The binder covered a surface made mostly of loops on a DUF4843 domain-containing protein from Belliella. The patch combined an acidic stretch with a run of small, largely uncharged residues and a neighbouring arginine-bearing loop. All structures and binding effects described here were computed, not measured.

Target sequence: MKNFKYIIFLILCSLTTTACFEVYEERYSFTDKLVEFQNAVVTNNATGRNYPLINQRTVGTVSYQVNLIGGHMAQDQEISYRILEEESNAESGVHYSIANAGTFTIPANSSFGYIEVERLAFERPGSTNFILVLELEGNENVAPSNNHMRIGISL

Starting binder, a 90-residue minibinder: SFLYKIVKYAKENPEKLEEVFKKYRLSDDELDFKYFVKNLIKIEKIFKKKKLSKEEVDKKFKYLRNNFFQQYFKSKEDSEKFFEDIKKLL

Modelled complex:
Amino acid sequence: MKNFKYIIFLILCSLTTTACFEVYEERYSFTDKLVEFQNAVVTNNATGRNYPLINQRTVGTVSYQVNLIGGHMAQDQEISYRILEEESNAESGVHYSIANAGTFTIPANSSFGYIEVERLAFERPGSTNFILVLELEGNENVAPSNNHMRIGISL
Amino acid sequence: SFLYKIVKYAKENPEKLEEVFKKYRLSDDELDFKYFVKNLIKIEKIFKKKKLSKEEVDKKFKYLRNNFFQQYFKSKEDSEKFFEDIKKLL
């Protein structure tokens, strides 16, 4: 008759296999944890662009929500993003300010992070629109969504 | 590339470039031409810093003509006519 140690090993193997299988599935089934801009999901792309244009025409701060797709993570995730310079004519300190330029945090056990953009007071020269294009880069654990990684902000 | 030729032309013949711009411009505000040229020069600097190939510069500039520089003109058609007219001067 199999002794108590064999039963414990089966339980441990089951628990280890389950934990290993869950981690394994997460690696192979959920390797594409993604970040996306909420505005890119809910707003149609501007004509000829692969991102929407969102108006921020009032002085003040707007928080742009970023969604984590693929399940919560046990630790805070520092997510990188960049300004797409060739499509942006807005200037930091003139048209906008971002306190944590280049990164933001999605807290542990959360699906959300935020990029806060302050629109500054400026006199609009002629009819020129000032556009700030943000592009998510992700991190080593989280990839940017190809379809929803960008928004343009019209200031 | 077309972008680099226009920037060179803008530096050498600003009055002629402005004359053509005024034919198609959306607004009579004189600051529009200044910002149009300022943005062309900015894009040239960015593309040169990135050491983009001629093919990449031409492709990206075509995208920017359609999606960014169009704002200075009465219509898409007027924007296209402006760049066609300038091309003849280059």
């Amino acid at each position: 008759m199999k002794n108590f140690k064999y039963i414990i090993f089966l339980i441990l193997c089951s628990l280890t296999t389950t934990a290993c299988f869950e981690v394994y599935e997460e690696r192979y089934s959920f390797t594409d944890k993604l970040v996306e801009f909420q505005n890119a999901v809910v707003t149609n792309n501007a004509t000829g662009r692969n991102y929407p244009l969102i108006n921020q025409r009032t002085v003040g701060t707007v928080s742009y929500q970023v969604n984590l797709i693929g399940g919560h993570m046990a630790q805070d995730q520092e997510i990188s993003y960049r300004i797409l310079e060739e499509e942006s004519n807005a200037e930091s300190g003139v048209h906008y300010s971002i306190a944590n330029a280049g990164t933001f945090t999605i807290p542990a056990n959360s699906s959300f992070g935020y990029i806060e953009v302050e629109r500054l007071a400026f006199e609009r020269p002629g009819s020129t629109n000032f556009i700030l294009v943000l592009e998510l880069e992700g991190n080593e654990n989280v990839a940017p969504s190809n379809n929803h990684m960008r928004i343009g902000i019209s200031l | 590339s077309f972008l680099y030729k226009i920037v060179k032309y803008a530096k050498e013949n600003p009055e002629k470039l402005e004359e053509v711009f005024k034919k198609y411009r959306l607004s009579d505000d004189e600051l529009d031409f200044k910002y149009f040229v300022k943005n062309l020069i900015k894009i040239e600097k960015i593309f040169k810093k990135k050491k983009l190939s001629k093919e990449e510069v031409d492709k990206k500039f075509k995208y920017l003509r359609n999606n960014f520089f169009q704002q200075y003109f009465k219509s898409k058609e007027d924007s296209e006519k402006f760049f066609e007219d300038i091309k003849k001067l280059l």

The binder's third and fourth helices supplied most of the contacts, mainly with target segments Gly48–Arg49, Glu85–Glu91 and Pro125–Phe130. Each variant carried one swap in the binder and was compared with the template, the best design up to that point.

## Variant 1: F68Y

Binder Phe68, in helix 4, rested against target Asn89. The expectation from modelling was that F68Y greatly weakened binding, and the template was kept. No reliable pose emerged. Tyrosine adds only a hydroxyl, which may have found neither room nor a hydrogen-bond partner.

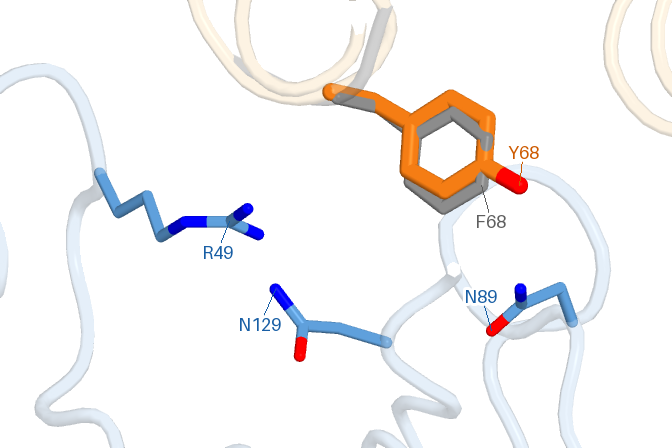
F68Y overlaid on the earlier pose, with the old side chain gray, the new one orange and target Arg49, Asn89 and Asn129 blue. In every panel, a dashed line is a polar contact in that particular model; some don't hold up in repeat predictions, and the text doesn't count them.

## Variant 2: F47V

Binder Phe47, in helix 3, lay against target Glu86. With F47V in place, the binder was predicted to bind worse, and the swap was dropped. Its placement on the target was uncertain. Short, β-branched valine may have left a gap or suited the helix poorly.

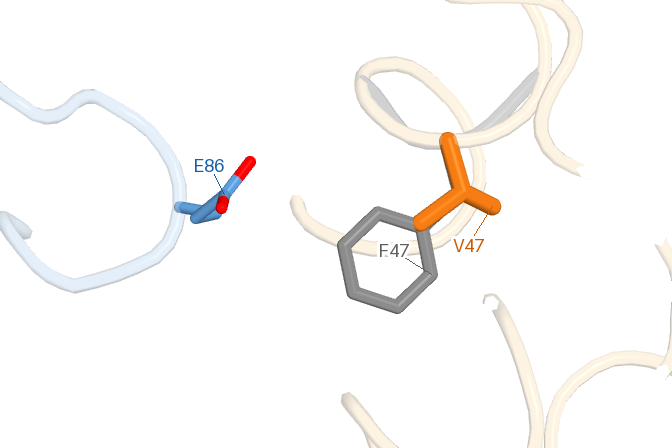
F47V overlaid on the earlier pose, beside target Glu86.

## Variant 3: D32L

Binder Asp32, in helix 3, hydrogen-bonded to target Ser127, including its backbone. Following D32L, predicted binding was much weaker, so aspartate stayed. The variant had no dependable pose. Leucine's side chain cannot form hydrogen bonds, and this probably removed an anchor on the loop.

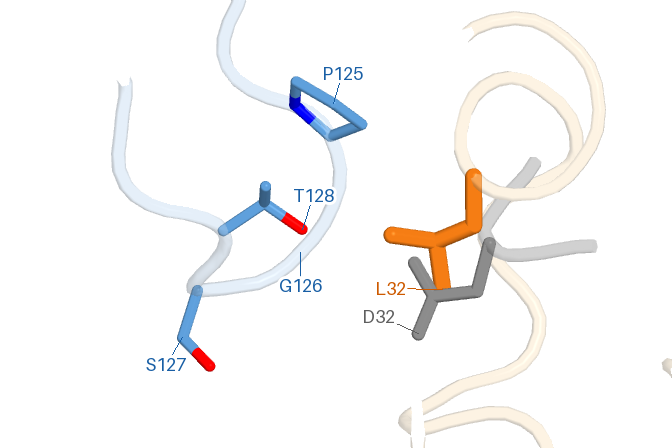
D32L with target Pro125, Gly126, Ser127 and Thr128.

## Variant 4: Y63L

Binder Tyr63, in helix 4, both packed against and hydrogen-bonded to target Glu87. Introduced into the template, Y63L loosened modelled binding and was not kept. Leu63 made no lasting contact with the target, presumably because it lacked both the reach and the hydroxyl of tyrosine.

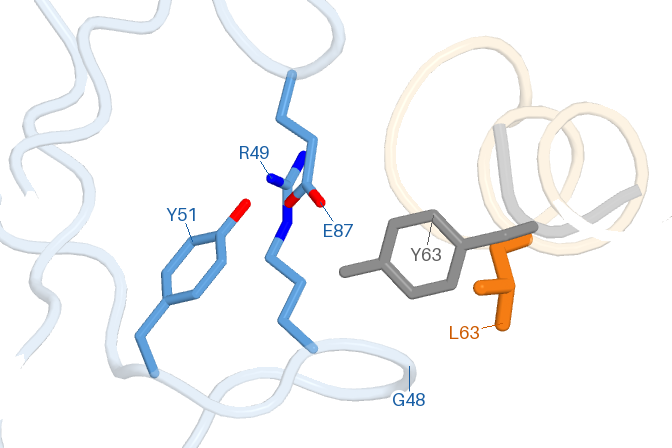
Y63L with target Gly48, Arg49, Tyr51 and Glu87.

## Variant 5: N67L

Binder Asn67, in helix 4, sat against target Gly48 and Arg49. It hydrogen-bonded to the Gly48 backbone and, through its own backbone, to Arg49. Carrying N67L, the binder was expected to attach far less firmly, and the template stood. No pose could be assigned with confidence. Leucine is close to asparagine in size, suggesting that the polar amide was what mattered.

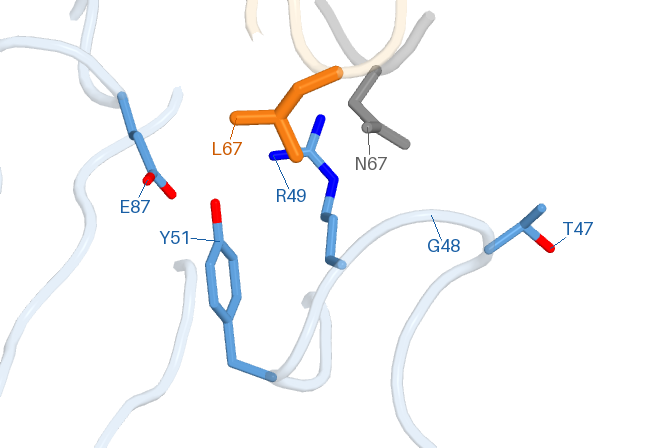
N67L with target Thr47, Gly48, Arg49, Tyr51 and Glu87.

## Variant 6: N67F

The same binder asparagine, with its links to target Gly48 and Arg49, was next exchanged for an aromatic residue. The prediction for N67F was much weaker binding, and it was discarded. The pose was again unresolved. Extra nonpolar surface apparently could not replace a hydrogen bond to the target backbone.

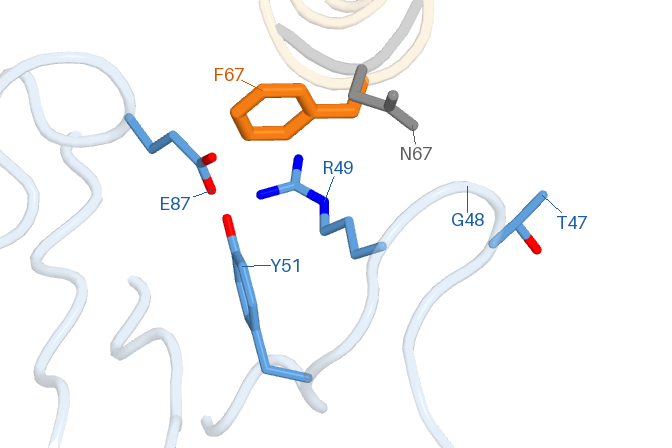
N67F with target Thr47, Gly48, Arg49, Tyr51 and Glu87.

## Variant 7: L31W

Binder Leu31, in helix 3, made a nonpolar contact with target Pro125. With L31W, computed binding was worse, and leucine was retained. Trp31 still met Pro125, but binder Gln71 lost one hydrogen bond to target Asn129. The bulky indole gained no new partner and may have nudged the binder out of position.

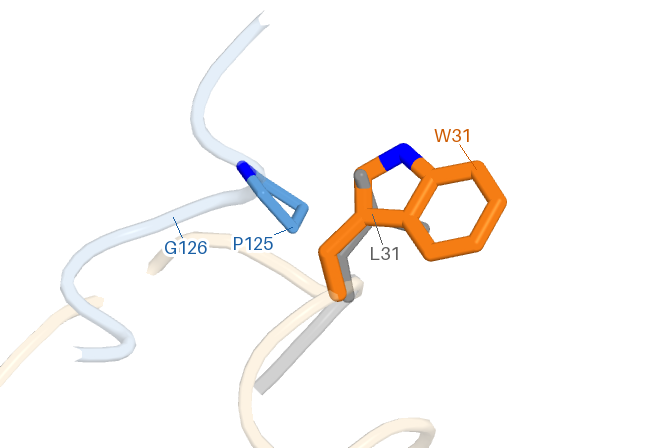
L31W with target Pro125 and Gly126.

## Variant 8: L26K

Binder Leu26, in the loop before helix 3, had no persistent contact with the target. After L26K, the binder was predicted to bind more strongly, and this variant became the template. Lys26 only grazed target Ser127, while binder Tyr35 gained packing against target Thr128. Such small changes did not clearly explain the gain, although lysine may have suited a loop at the interface edge better than leucine.

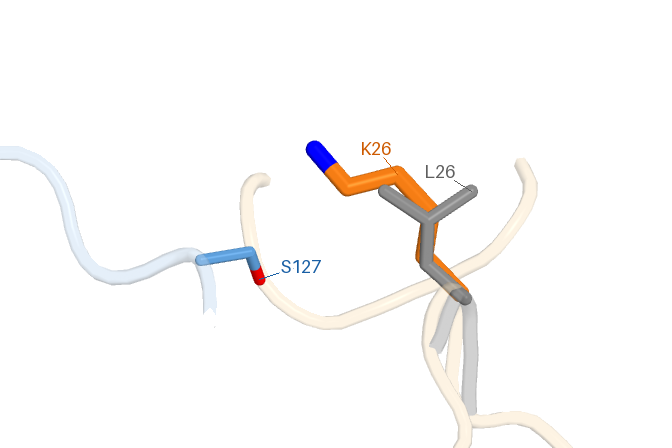
L26K beside target Ser127.

## Variant 9: Y35D

Binder Tyr35, in helix 3, lay across target Pro125, Thr128 and Phe130. Built into the template, Y35D sharply loosened predicted binding and was set aside. No trustworthy pose was found. The swap likely removed a broad packing surface and put a charge against a largely nonpolar patch.

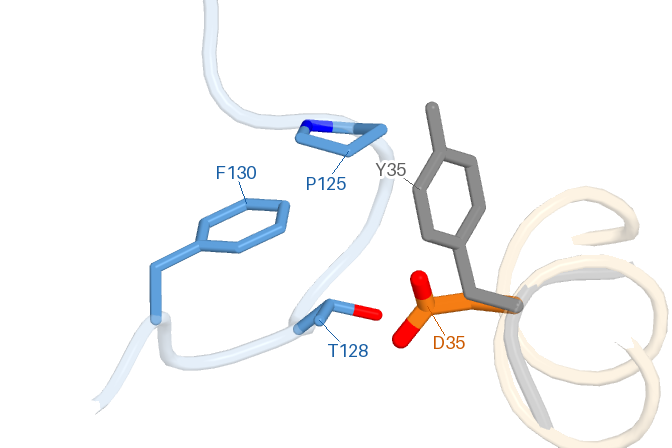
Y35D overlaid on the earlier pose, with target Pro125, Thr128 and Phe130.

## Variant 10: I46Y

Binder Ile46, in helix 3, leaned on target Glu85 and Glu86. Bearing I46Y, the binder was expected to hold much less firmly, so the template was unchanged. Tyr46 touched the same glutamates, but target Glu86 lost its packing with binder Phe47 and its salt bridge with binder Lys50. The larger ring probably crowded these neighbouring interactions.

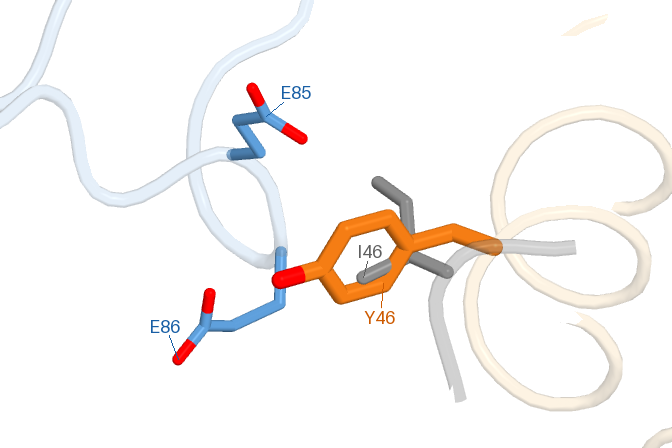
I46Y with target Glu85 and Glu86.

## Variant 11: F68M

Binder Phe68 still rested against target Asn89 in the template. Modelling suggested that F68M strengthened binding, and the swap was carried forward alongside L26K. Met68 reached target Glu87, Ser88 and Asn89, and binder Gln71 gained packing against target Asn129. Binder Asn67 gave up its packing on target Gly48 and its backbone hydrogen bond to target Arg49. Flexible methionine may have followed the loop's contour better than the rigid ring of phenylalanine or tyrosine.

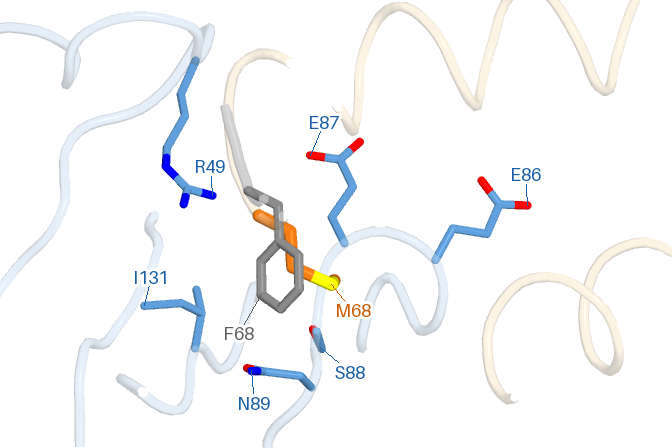
F68M with target Arg49, Glu86, Glu87, Ser88, Asn89 and Ile131.

## Variant 12: N39F

Binder Asn39, in helix 3, only brushed target Asn89. With N39F in place, the binder was predicted to bind better, and the swap joined the template. Phe39 packed along target Glu87, Ser88 and Asn89. New hydrogen bonds linked binder Asp29 to the target Gly126 backbone, binder Asp32 to target Thr128, and binder Lys42 to the target Glu85 backbone. Binder Asp32, Lys60 and Met68 lost some packing. The ring plausibly filled unused space and steadied the surrounding polar contacts.

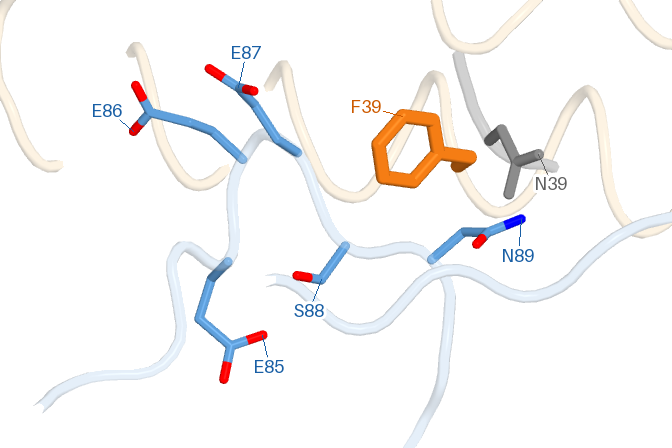
N39F with target Glu85 through Asn89.

## Variant 13: I43H

Binder Ile43, in helix 3, packed against target Glu86. Following I43H, computed binding was far weaker, and isoleucine stayed. His43 kept that contact and added a hydrogen bond to the Glu86 backbone. However, binder Phe39 traded target Glu87 for Thr128 and Phe130, and the recently gained hydrogen bonds from binder Asp29 and Asp32 disappeared. The polar ring seemed to gain one bond at the cost of the wider fit.

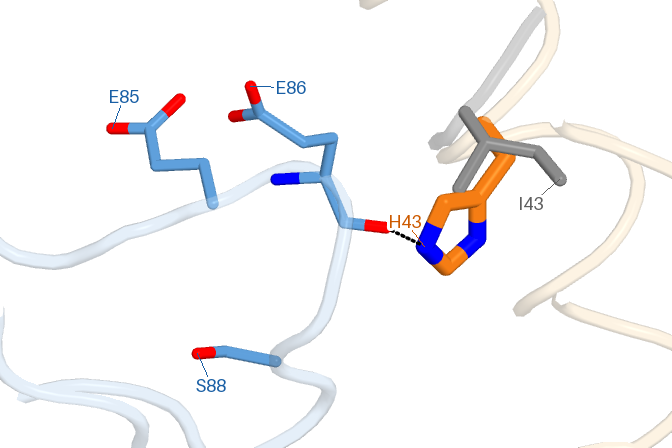
I43H with target Glu85, Glu86 and Ser88.

## Variant 14: F47R

Binder Phe47 remained in contact with target Glu86. Engineered into the template, F47R left predicted binding about the same and was not adopted. Despite its positive charge, Arg47 formed no stable target contact. Gains elsewhere, including a salt bridge from binder Lys60 to target Glu87, may have compensated. The ring thus appeared dispensable, with a long, helix-friendly residue perhaps tolerated better than valine.

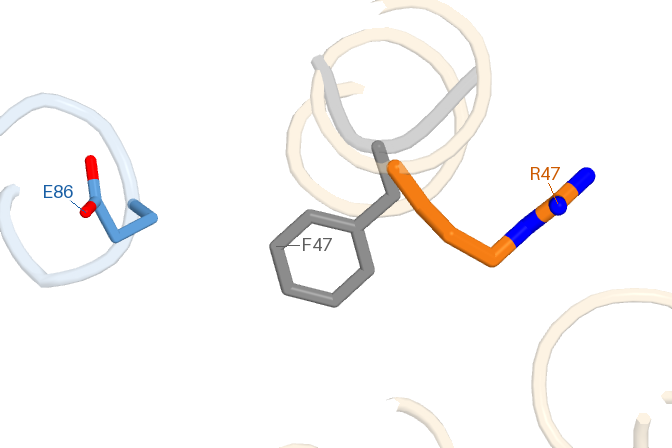
F47R beside target Glu86.

## Variant 15: F39V

Binder Phe39 spanned target Glu87, Ser88 and Asn89. Carrying F39V, the binder was expected to attach far less firmly, and the template was retained. Val39 hardly reached Asn89. Binder Asp32 lost its hydrogen bond to target Thr128, and binder Lys42 lost its packing and backbone-directed hydrogen bond at target Glu85. Valine was probably too small to fill the space.

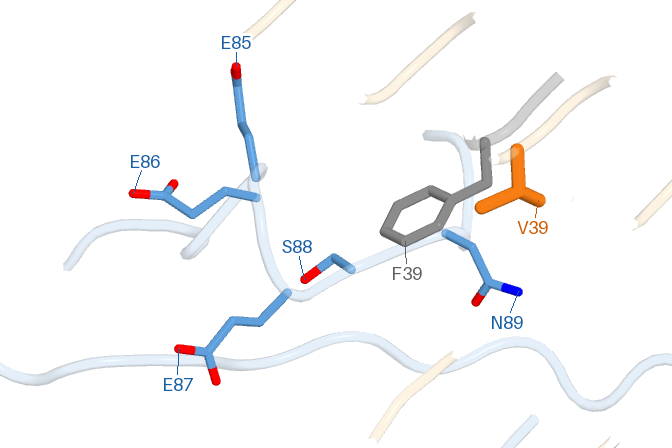
F39V with target Glu85 through Asn89.

## Variant 16: F39L

Binder Phe39, on the same three target residues, was also exchanged for leucine. The forecast for F39L was much weaker binding, so phenylalanine stayed. Leu39 made only marginal contact with target Asn89, and binder Phe47 lost contact with target Glu86. Alongside the asparagine and valine results, this suggested that the site needed a large, flat side chain, and that hydrophobicity alone was insufficient.

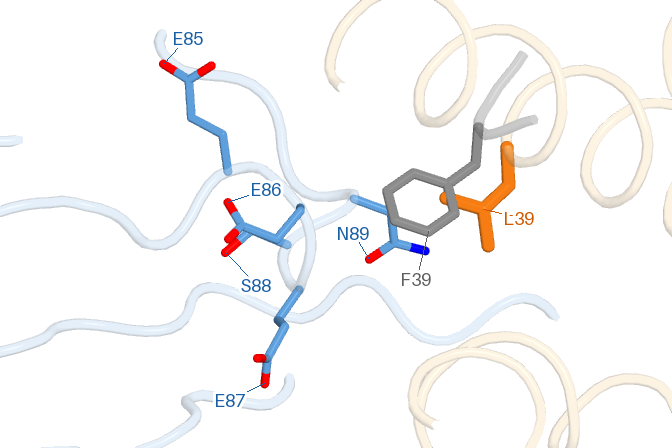
F39L with target Glu85 through Asn89.

## Final design and target preferences

The best design was variant 12, which combined L26K, F68M and N39F. It was predicted to bind far better than the starting binder, with a confidently modelled interface.

Final sequence: SFLYKIVKYAKENPEKLEEVFKKYRKSDDELDFKYFVKFLIKIEKIFKKKKLSKEEVDKKFKYLRNNMFQQYFKSKEDSEKFFEDIKKLL

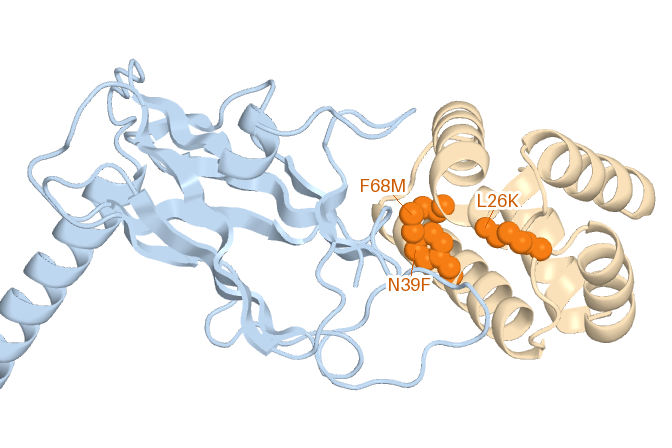
The final complex, with the target pale blue, the binder pale orange and the side chains that differ from the start as orange spheres.

The predictions favored close packing along target Glu85–Asn89. This came from phenylalanine at binder position 39, compact nonpolar isoleucines at 43 and 46, and flexible methionine at 68, which touched target Asn89 and Ile131 in the final model. Binder Tyr35 covered the target's Pro125/Phe130 patch, with Leu31 beside it.

Polar side chains were favored where they made specific hydrogen bonds: binder Asp32 to target Ser127 and Thr128, Tyr63 to target Glu87, and Asn67 to the target Gly48 backbone. Binder lysines 38, 42, 50 and 60 formed salt bridges with target glutamates but were never varied. Lysine was preferred to leucine at binder position 26, and position 47 accepted phenylalanine or arginine.

In the binder, the predictions argued against nonpolar replacements at 32, 63 and 67, bulkier aromatics at 31, 46 and 68, aspartate at 35, histidine at 43, valine at 47, and smaller residues at 39.